A tyrosine on a β-strand was the most distinctive residue of the site chosen on the target, an SMI1/KNR4 family protein from Myroides. Its ring offered both a nonpolar face and a hydrogen-bonding hydroxyl, in a site otherwise made of strand backbone, hydrophobic side chains and loops, with several acidic residues. All structures and effects on binding described here were computed, and none was measured.

Target sequence: MKYKFSKYKISNSVLYDIDVEDDDFYPITLLRFSYWTPQIIQQLIDGVLSTKDSDKEYKYQTEGDDLYIYSNDYGVQFFDLNTQKQDADLVLPHDTFIDFLKDFKAFVETNS

Starting binder sequence: GEPIMNEALQRFLARADKQPEGARLAASIRELAEMIAFLDREIEKTGSGAVAAAYRAQQRPDLLTIASHRRQIKKLQ

Folding the sequences together gives this model.
Amino acid sequence: MKYKFSKYKISNSVLYDIDVEDDDFYPITLLRFSYWTPQIIQQLIDGVLSTKDSDKEYKYQTEGDDLYIYSNDYGVQFFDLNTQKQDADLVLPHDTFIDFLKDFKAFVETNS
Amino acid sequence: GEPIMNEALQRFLARADKQPEGARLAASIRELAEMIAFLDREIEKTGSGAVAAAYRAQQRPDLLTIASHRRQIKKLQ
Repeated sequence: MKYKFSKYKISNSVLYDIDVEDDDFYPITLLRFSYWTPQIIQQLIDGVLSTKDSDKEYKYQTEGDDLYIYSNDYGVQFFDLNTQKQDADLVLPHDTFIDFLKDFKAFVETNS
Repeated sequence: GEPIMNEALQRFLARADKQPEGARLAASIRELAEMIAFLDREIEKTGSGAVAAAYRAQQRPDLLTIASHRRQIKKLQ
């Protein structure tokens, strides 16, 4: 999965944006970039990691109700809440999403 | 002062203006950005405390709406 981060500014607020090269991964771009902090991104990393090789589940819904993330032992499912589709719009391995989140966290750390 | 929106966002909105639906969304973003800037000036006058926190809370729906409009504009590409 190839992705690019950017930021934009509105007055005193810095917001983040995510672009993906392959549109099949478009649900990743639904991670809202307002109010992202390294701490919030780390909470997602920890939550997803806790479901790997485990019976634990981790559920996260973005602010603004665009994206729902469900993680369990099989992987990470992404649901675009603006569609009427019942199935996941994307499924990623845990490590693929965790690697993405680590890169996103580093970008936010450098640009905040 | 600095501009309310940085150059990257201004260029993005200029591209959106080339389509009728994009222009509507870009106009909304510009109006919301002006409100966010107004609230930042009020926060500066008030400093810290409950009033400033209330102004920041008022900015959140506007910031989320801007993010949603940007996503919709990207889909018009």

The binder was a 77-residue helical miniprotein. Its N-terminal loop paired with the target backbone at Lys9 and Ser11, its first helix met the tyrosine, target Tyr8, and its second and third helices supplied the remaining contacts. Each mutant carried substitutions in the binder and was compared with the working design, the best one up to that point.

## Mutant 1: Ala33Ser and Ala67Leu

Ala33, in helix 2, only grazed target Ile10, while Ala67, in helix 3, rested against target Arg32 and Phe33. With serine and leucine in their places, the predicted strength of binding shrank sharply. No reliable bound arrangement emerged. Leucine may have been too bulky for so close an approach, although the serine could also have contributed.

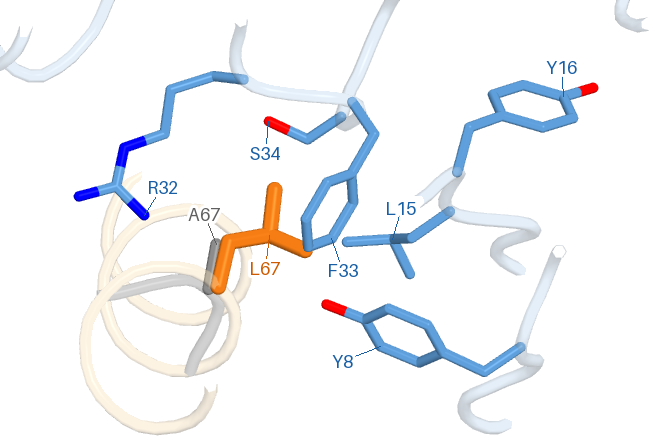
Ala67Leu laid onto the earlier design's pose near target Arg32 and Phe33, with the old side chain gray, the new one orange and target residues blue. Here and below, any dashes link polar atoms that lie close in one sampled model; only those that persist from model to model count as bonds in the text.

## Mutant 2: Ala67Ser and Arg70Ile

Ala67 became serine, and isoleucine replaced Arg70, which lay against target Tyr8 and formed a salt bridge with target Asp17. In short, better binding was predicted, and this became the working design. Ser67 contacted target Phe33, Ile70 kept the Tyr8 contact, and binder Asn6 gained a hydrogen bond to the backbone of target Lys7. A nonpolar neighbor for the tyrosine may have outweighed the lost salt bridge, but neither substitution was tested alone.

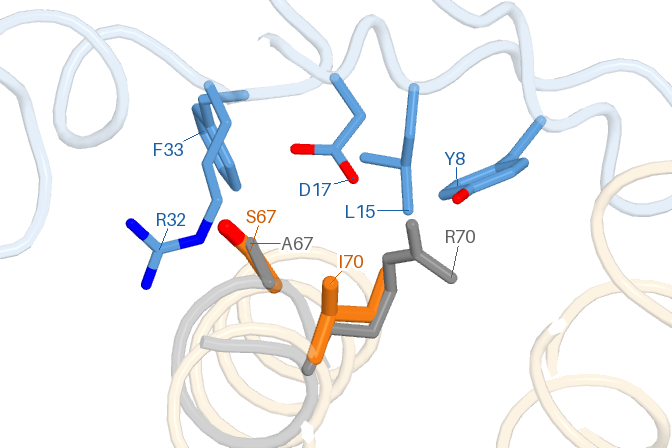
Arg70Ile and Ala67Ser with target Tyr8, Asp17, Arg32 and Phe33.

## Mutant 3: Leu9Lys and Lys74Phe

Leu9, in helix 1, nestled against target Tyr8 and Ile10, and Lys74, in helix 3, paired with target Asp17 and Asp19. With lysine at 9 and phenylalanine at 74, the binder was expected to bind far worse. The pose shifted: the new lysine left Ile10 for Asp17, Phe74 met target Arg32, and binder Asn6 lost hold of target Lys9. Charging a hydrophobic contact and neutralizing a charged one could both have been costly.

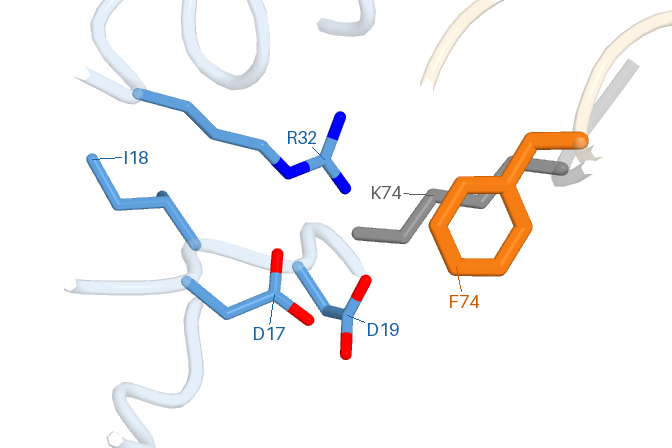
Lys74Phe with target Asp17, Asp19 and Arg32.

## Mutant 4: Asn6Tyr and Ala33Met

Asn6 hydrogen-bonded to the backbone of target Lys7 and Lys9 and leaned on target Tyr8, whereas Ala33 scarcely reached target Ile10. Against the working design, Asn6Tyr with Ala33Met was predicted to give a much poorer binder. Met33 reached Ile10, but Tyr6 merely brushed Lys9, and binder Ile4 lost its backbone bond to target Ser11. The loop had apparently peeled away from the strand.

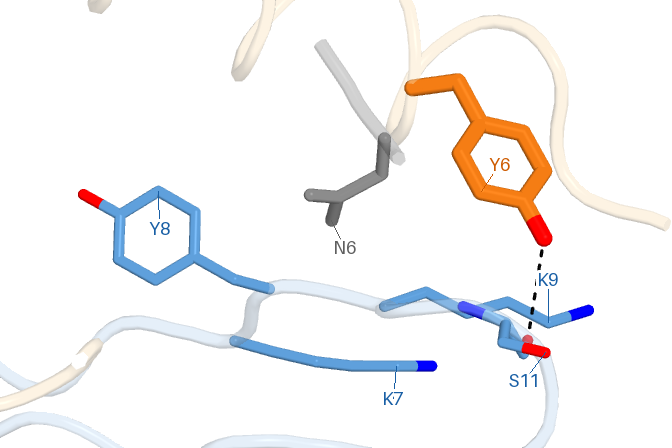
Asn6Tyr with target Lys7, Tyr8, Lys9 and Ser11.

## Mutant 5: Asn6Asp and Ala33Gln

The same positions, one bonded to the target strand and one at the edge of target Ile10, received aspartate and glutamine. The prediction was a loss of affinity. Asp6 retained the contacts with target Tyr8 and Lys9 but not the bond to target Lys7, probably because a carboxylate lacks asparagine's hydrogen-bond donor. Gln33 settled against Ile10 and may have shared in the cost.

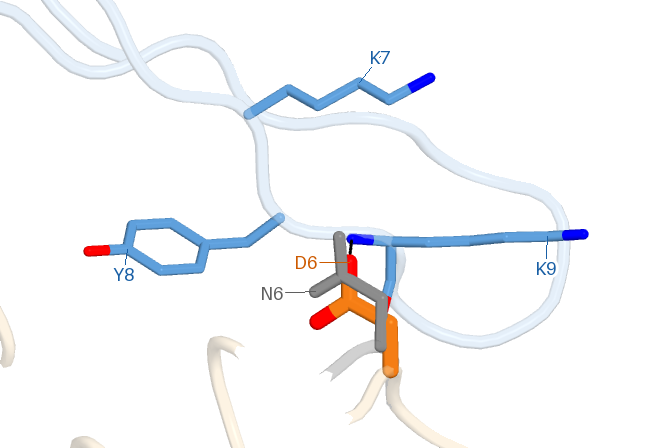
Asn6Asp with target Lys7, Tyr8 and Lys9.

## Mutant 6: Gln59Arg and Arg60Asn

In helix 3, arginine replaced Gln59, which hardly met target Ser13, and asparagine replaced Arg60, which lay on target Tyr35 and paired with target Glu63. This mutant was modelled as a weaker binder than the working design. Arg59 hydrogen-bonded to Ser13, and Asn60 to Tyr35 and Glu63. These exposed bonds, which must compete with water, may not have repaid the lost salt bridge.

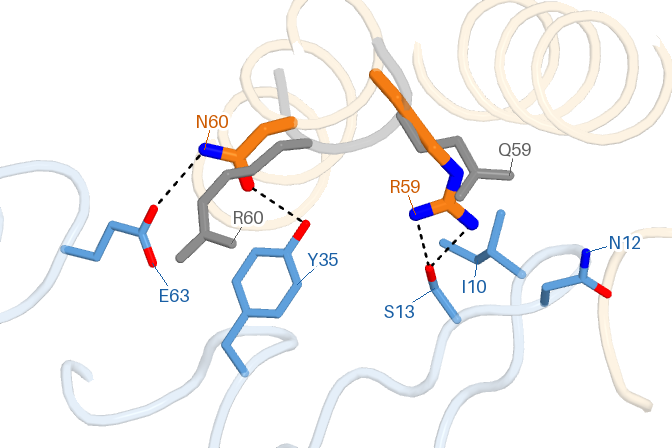
Arg60Asn and Gln59Arg with target Ser13, Tyr35 and Glu63.

## Mutant 7: Met5Gln and Ile36Val

Met5, in the loop, skimmed target Lys9 and Ile10, and Ile36, in helix 2, sat against Ile10. With glutamine and valine there, the computed strength of binding fell steeply. Val36 still reached Ile10, but the loop slipped: binder Pro3 replaced Ile4 as the partner of target Ser11, and binder Asn6 lost bonds to target Lys7 and Lys9. Even modest changes around Ile10 seemed able to disturb the strand pairing.

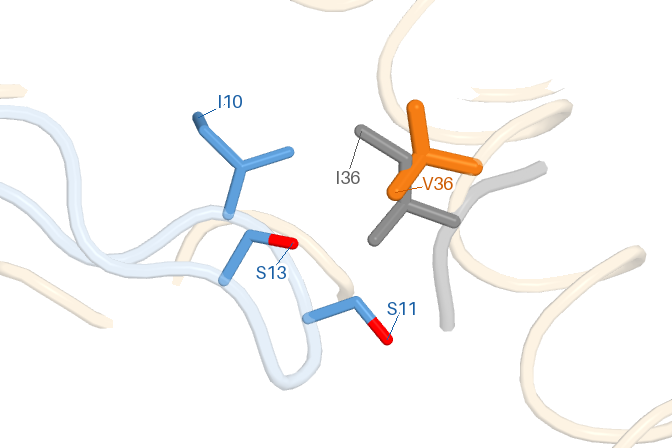
Ile36Val with target Ile10, Ser11 and Ser13.

## Mutant 8: Ala8Pro and Ser68Arg

Proline replaced Ala8, which touched target Tyr8 from early in helix 1, and arginine replaced Ser68, which had no lasting partner on the target. The short answer was better predicted binding, and both were carried forward. Pro8 stayed against the tyrosine, while Arg68 bonded to the backbone of target Gly64 and formed a salt bridge with target Asp66. Proline may have stiffened the start of the helix, and arginine suited the acidic loop, though their shares could not be separated.

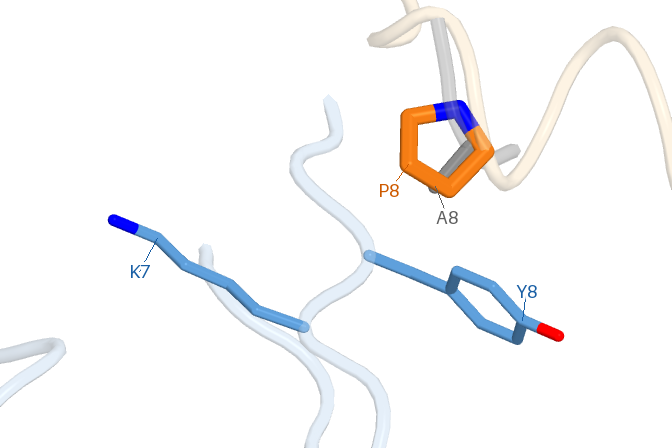
Ala8Pro with target Lys7 and Tyr8.

## Mutant 9: Ile70Tyr and Arg71Thr

Ile70 now contacted target Tyr8, Leu15 and Arg32, while Arg71 touched target Leu30 and paired with target Asp80. With tyrosine at 70 and threonine at 71, the binder was expected to bind about as well, and the working design was retained. Tyr70 hydrogen-bonded to target Tyr8 and Asp17, and Thr71 to Arg32. These gains may have been offset by the lost salt bridge and by binder Leu63 leaving target Ser13 and Ser34.

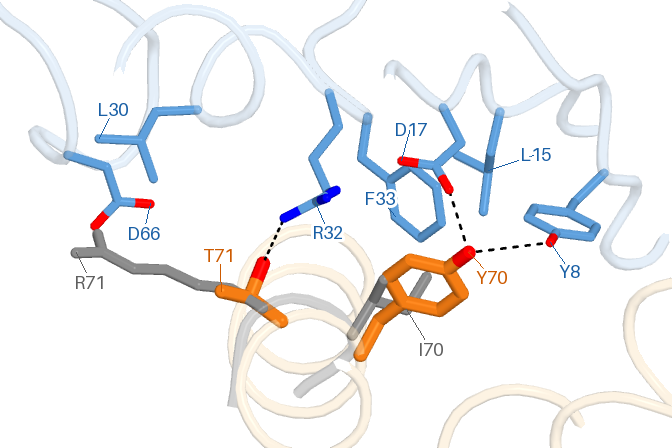
Ile70Tyr and Arg71Thr with target Tyr8, Asp17, Leu30 and Arg32.

## Mutant 10: Leu9Gln and Lys74Arg

Glutamine replaced Leu9, the neighbor of target Tyr8 and Ile10, and arginine replaced Lys74, the partner of target Asp17 and Asp19. The pair was predicted to leave a far poorer binder. Gln9 missed Ile10, Arg74 paired with Asp17 but not Asp19, and binder Asn6 lost much of its grip on the strand. Since position 74 stayed positive, the polar residue at 9 was the likelier cause.

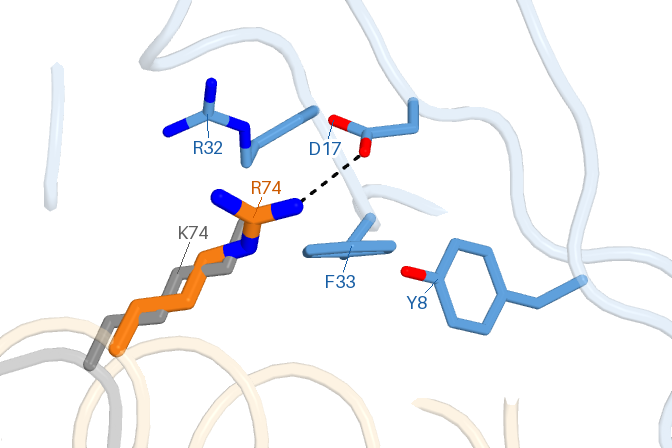
Lys74Arg near target Asp17, Arg32 and Phe33, with the old binder laid onto the new pose.

## Mutant 11: Leu9Arg and Asp40Asn

Leu9, against target Tyr8 and Ile10, became arginine, and Asp40, which hydrogen-bonded from helix 2 to target Ser11 and the backbone of target Asn12, became asparagine. A large loss of affinity was predicted. The model found no convincing placement for the binder. This fitted a need for hydrophobicity at position 9, but left the importance of the Asp40 charge unresolved.

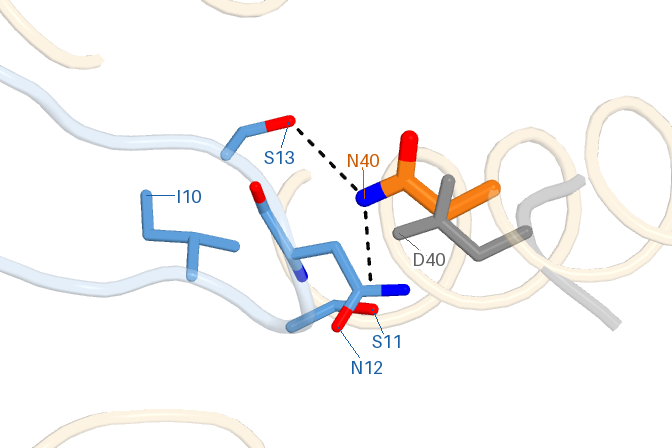
Asp40Asn with target Ser11 and Asn12.

## Mutant 12: Asn6Ser and Ala52Val

Serine replaced Asn6, which spanned target Lys7 to Lys9, and valine replaced Ala52, a helix 3 residue without a stable target contact. Relative to the working design, this was computed to be the weaker binder. Ser6 held on to Lys9 but lost Lys7 and Tyr8, presumably being too short to bridge them. Val52 gained no contact, though an indirect effect on the helix remained possible.

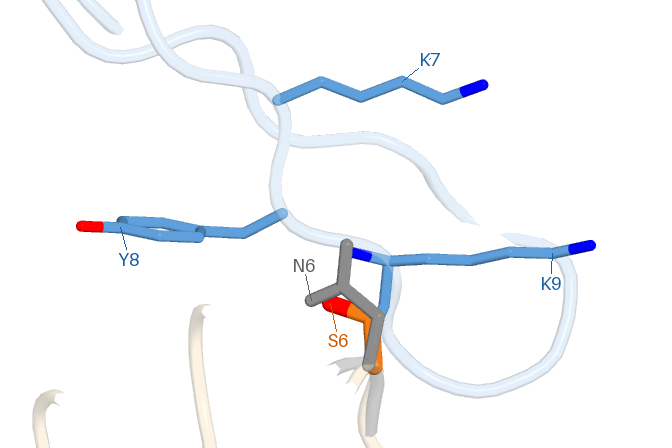
Asn6Ser with target Lys7, Tyr8 and Lys9.

## Mutant 13: Asn6Arg and Ile36Tyr

Asn6, on the target strand, became arginine, and Ile36, against target Ile10, became tyrosine. The modelled strength of binding dropped greatly. Arg6 kept the backbone pairing with target Lys9 but lost the side-chain hydrogen bonds and brought a like charge near that lysine. Tyr36 lay against target Ser11 and Ser13 instead of Ile10. Repulsion and poorer hydrophobic fit were both credible causes.

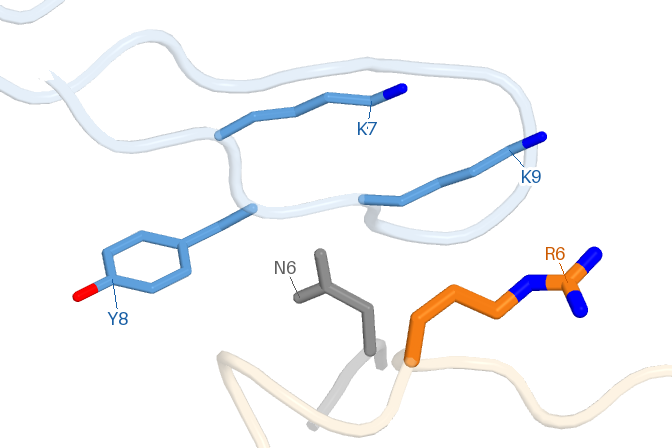
Asn6Arg with target Lys7, Tyr8 and Lys9.

## Mutant 14: Leu63Glu and Lys74Ile

Glutamate replaced Leu63, which covered target Ser13, Ser34 and Tyr35, and isoleucine replaced Lys74, which bridged target Asp17 and Asp19. In brief, worse binding was expected. Glu63 hydrogen-bonded to Ser13 but gave up Ser34 and Tyr35, and Ile74 only grazed target Arg32 and Phe33. The new bond probably could not offset the lost packing and salt bridges.

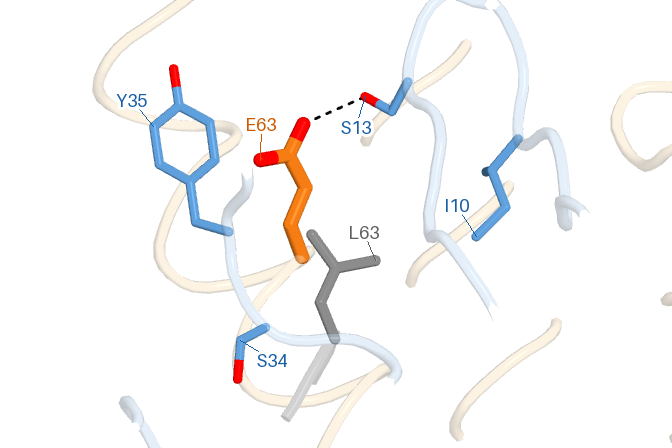
Leu63Glu with target Ser13, Ser34 and Tyr35.

## Mutant 15: Leu63Val and Lys74His

Leu63, beside target Ser13, Ser34 and Tyr35, was shortened to valine, and histidine replaced Lys74 at the target aspartates. With both in place, the binder was predicted to bind less well. Val63 contacted target Leu15 and Phe33 instead, and His74 hydrogen-bonded to target Asp17 without forming a salt bridge. Histidine is mostly uncharged at neutral pH, so it was probably a poor substitute here, and valine may have lacked leucine's reach.

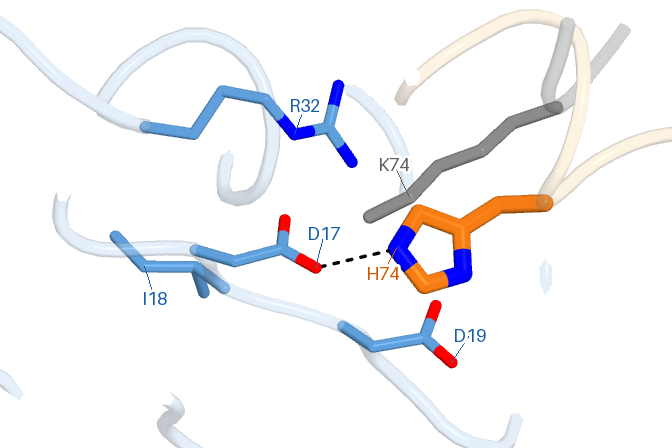
Lys74His with target Asp17, Asp19 and Arg32.

## Mutant 16: Phe12Tyr and Arg71Lys

Phe12, in helix 1, lightly touched target Tyr8, and Arg71 engaged target Leu30 and Asp80. Tyrosine and lysine in their places were predicted to make a poorer binder than the working design. Tyr12 closed on Tyr8, while Lys71 paired with target Asp66 and lay against target Arg32. Crowding of positive charges may have mattered, but the contacts gave no clear explanation.

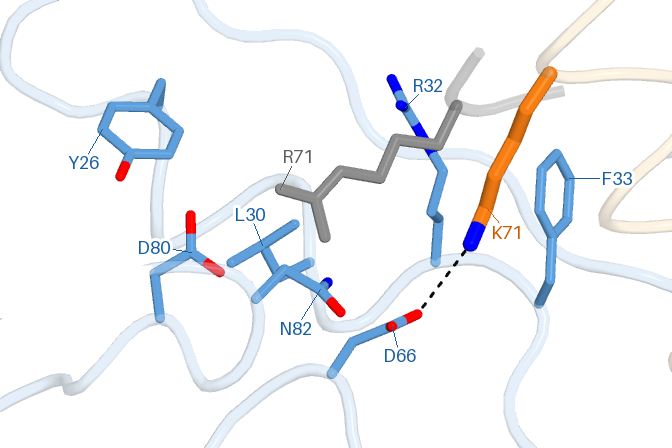
Arg71Lys with target Leu30, Arg32, Asp66 and Asp80.

## Mutant 17: Arg71Ala and Lys74Arg

Alanine replaced Arg71, the partner of target Leu30 and Asp80, and arginine replaced Lys74, which paired with target Asp17 and Asp19 close to target Arg32. A gain in affinity was predicted, and this became the working design. Ala71 made almost no contact, whereas Arg74 kept both salt bridges and added a hydrogen bond to target Tyr8. The broad guanidinium group may have served these partners better, and removing Arg71 may have eased local repulsion. The result also supported Leu9Gln as the likelier liability in mutant 10.

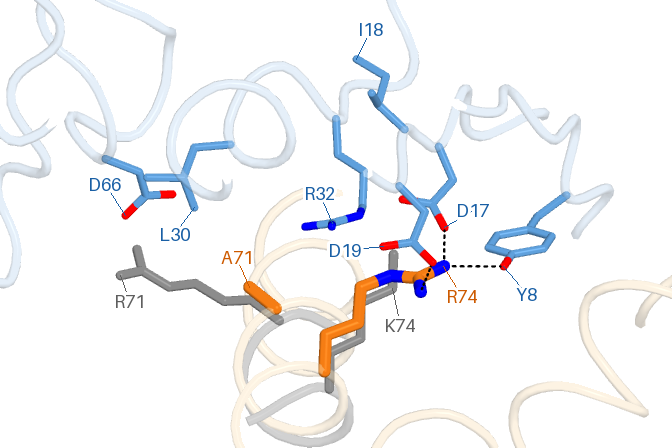
Lys74Arg and Arg71Ala with target Tyr8, Asp17, Asp19, Leu30 and Arg32.

## Mutant 18: Met5Tyr and Ala33Leu

Met5 and Ala33, which just brushed target Lys9 and Ile10 respectively, became tyrosine and leucine. This mutant was modelled as much the weaker binder. Tyr5 gained nothing, and Leu33 met Ile10 while binder Ile66 lost it. The leucine may have displaced an existing contact, consistent with the poorer predictions whenever position 33 was enlarged, although it never changed alone.

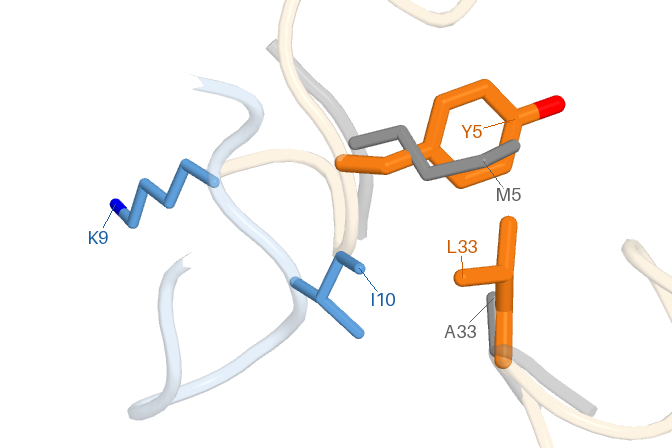
Ala33Leu and Met5Tyr with target Lys9 and Ile10.

## Mutant 19: Ile66Tyr and Arg74His

Tyrosine replaced Ile66, a helix 3 neighbor of target Ile10, and histidine replaced Arg74, which held target Tyr8, Asp17 and Asp19. The expected strength of binding declined sharply. Tyr66 reached Ile10 and target Leu15, but binder Leu63 lost target Ser13 and Ser34, and His74 formed no salt bridge. The larger ring may have nudged the helix aside, compounding the loss of charge.

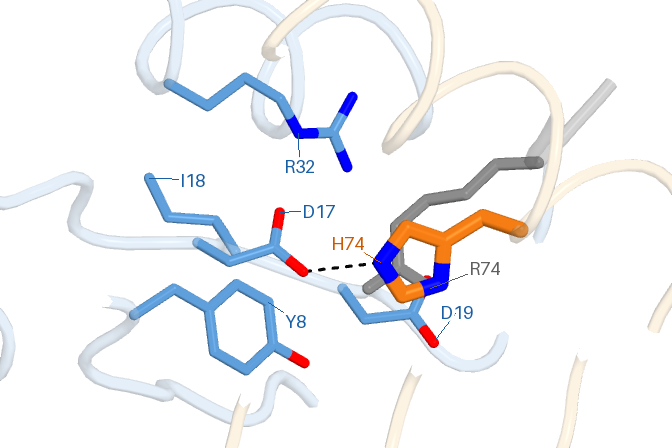
Arg74His with target Tyr8, Asp17, Asp19 and Arg32.

## What the predictions favored

The best design was mutant 17, which carried Ala8Pro, Ala67Ser, Ser68Arg, Arg70Ile, Arg71Ala and Lys74Arg. It had a confidently modelled interface and was predicted to bind far better than the starting design.

Final binder sequence: GEPIMNEPLQRFLARADKQPEGARLAASIRELAEMIAFLDREIEKTGSGAVAAAYRAQQRPDLLTISRHIAQIRKLQ

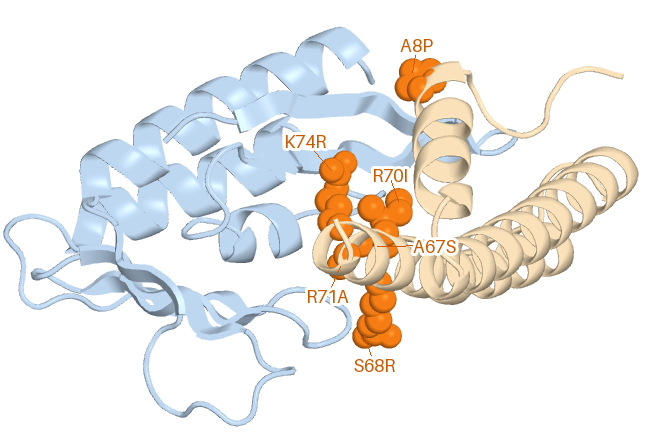
The final complex, with the target pale blue, the binder pale orange and side chains that differ from the start as orange spheres.

Because substitutions came in pairs, the preferences at single positions remained inferences. The predictions favored a binder loop paired with the target strand, through the backbone of Ile4 and a short amide, Asn6. Around target Tyr8 and Ile10 they favored a nonpolar cluster of binder Pro8, Leu9, Ile36, Ile66 and Ile70, with a small alanine at 33. Binder Asp40 held the target loop at Ser11 and Asn12, Leu63 covered target Tyr35, and a small residue at 67 fitted beside target Arg32.

Positive charge was favored where it met target acids: binder Arg60 at Glu63, Arg68 at Asp66, and Arg74 at Asp17 and Asp19. The salt bridges from binder positions 70 and 71 appeared dispensable. The predictions argued against polar residues at binder position 9, replacement of Asn6, added bulk at 33, 36, 66 or 67, and loss of charge at 60 or 74.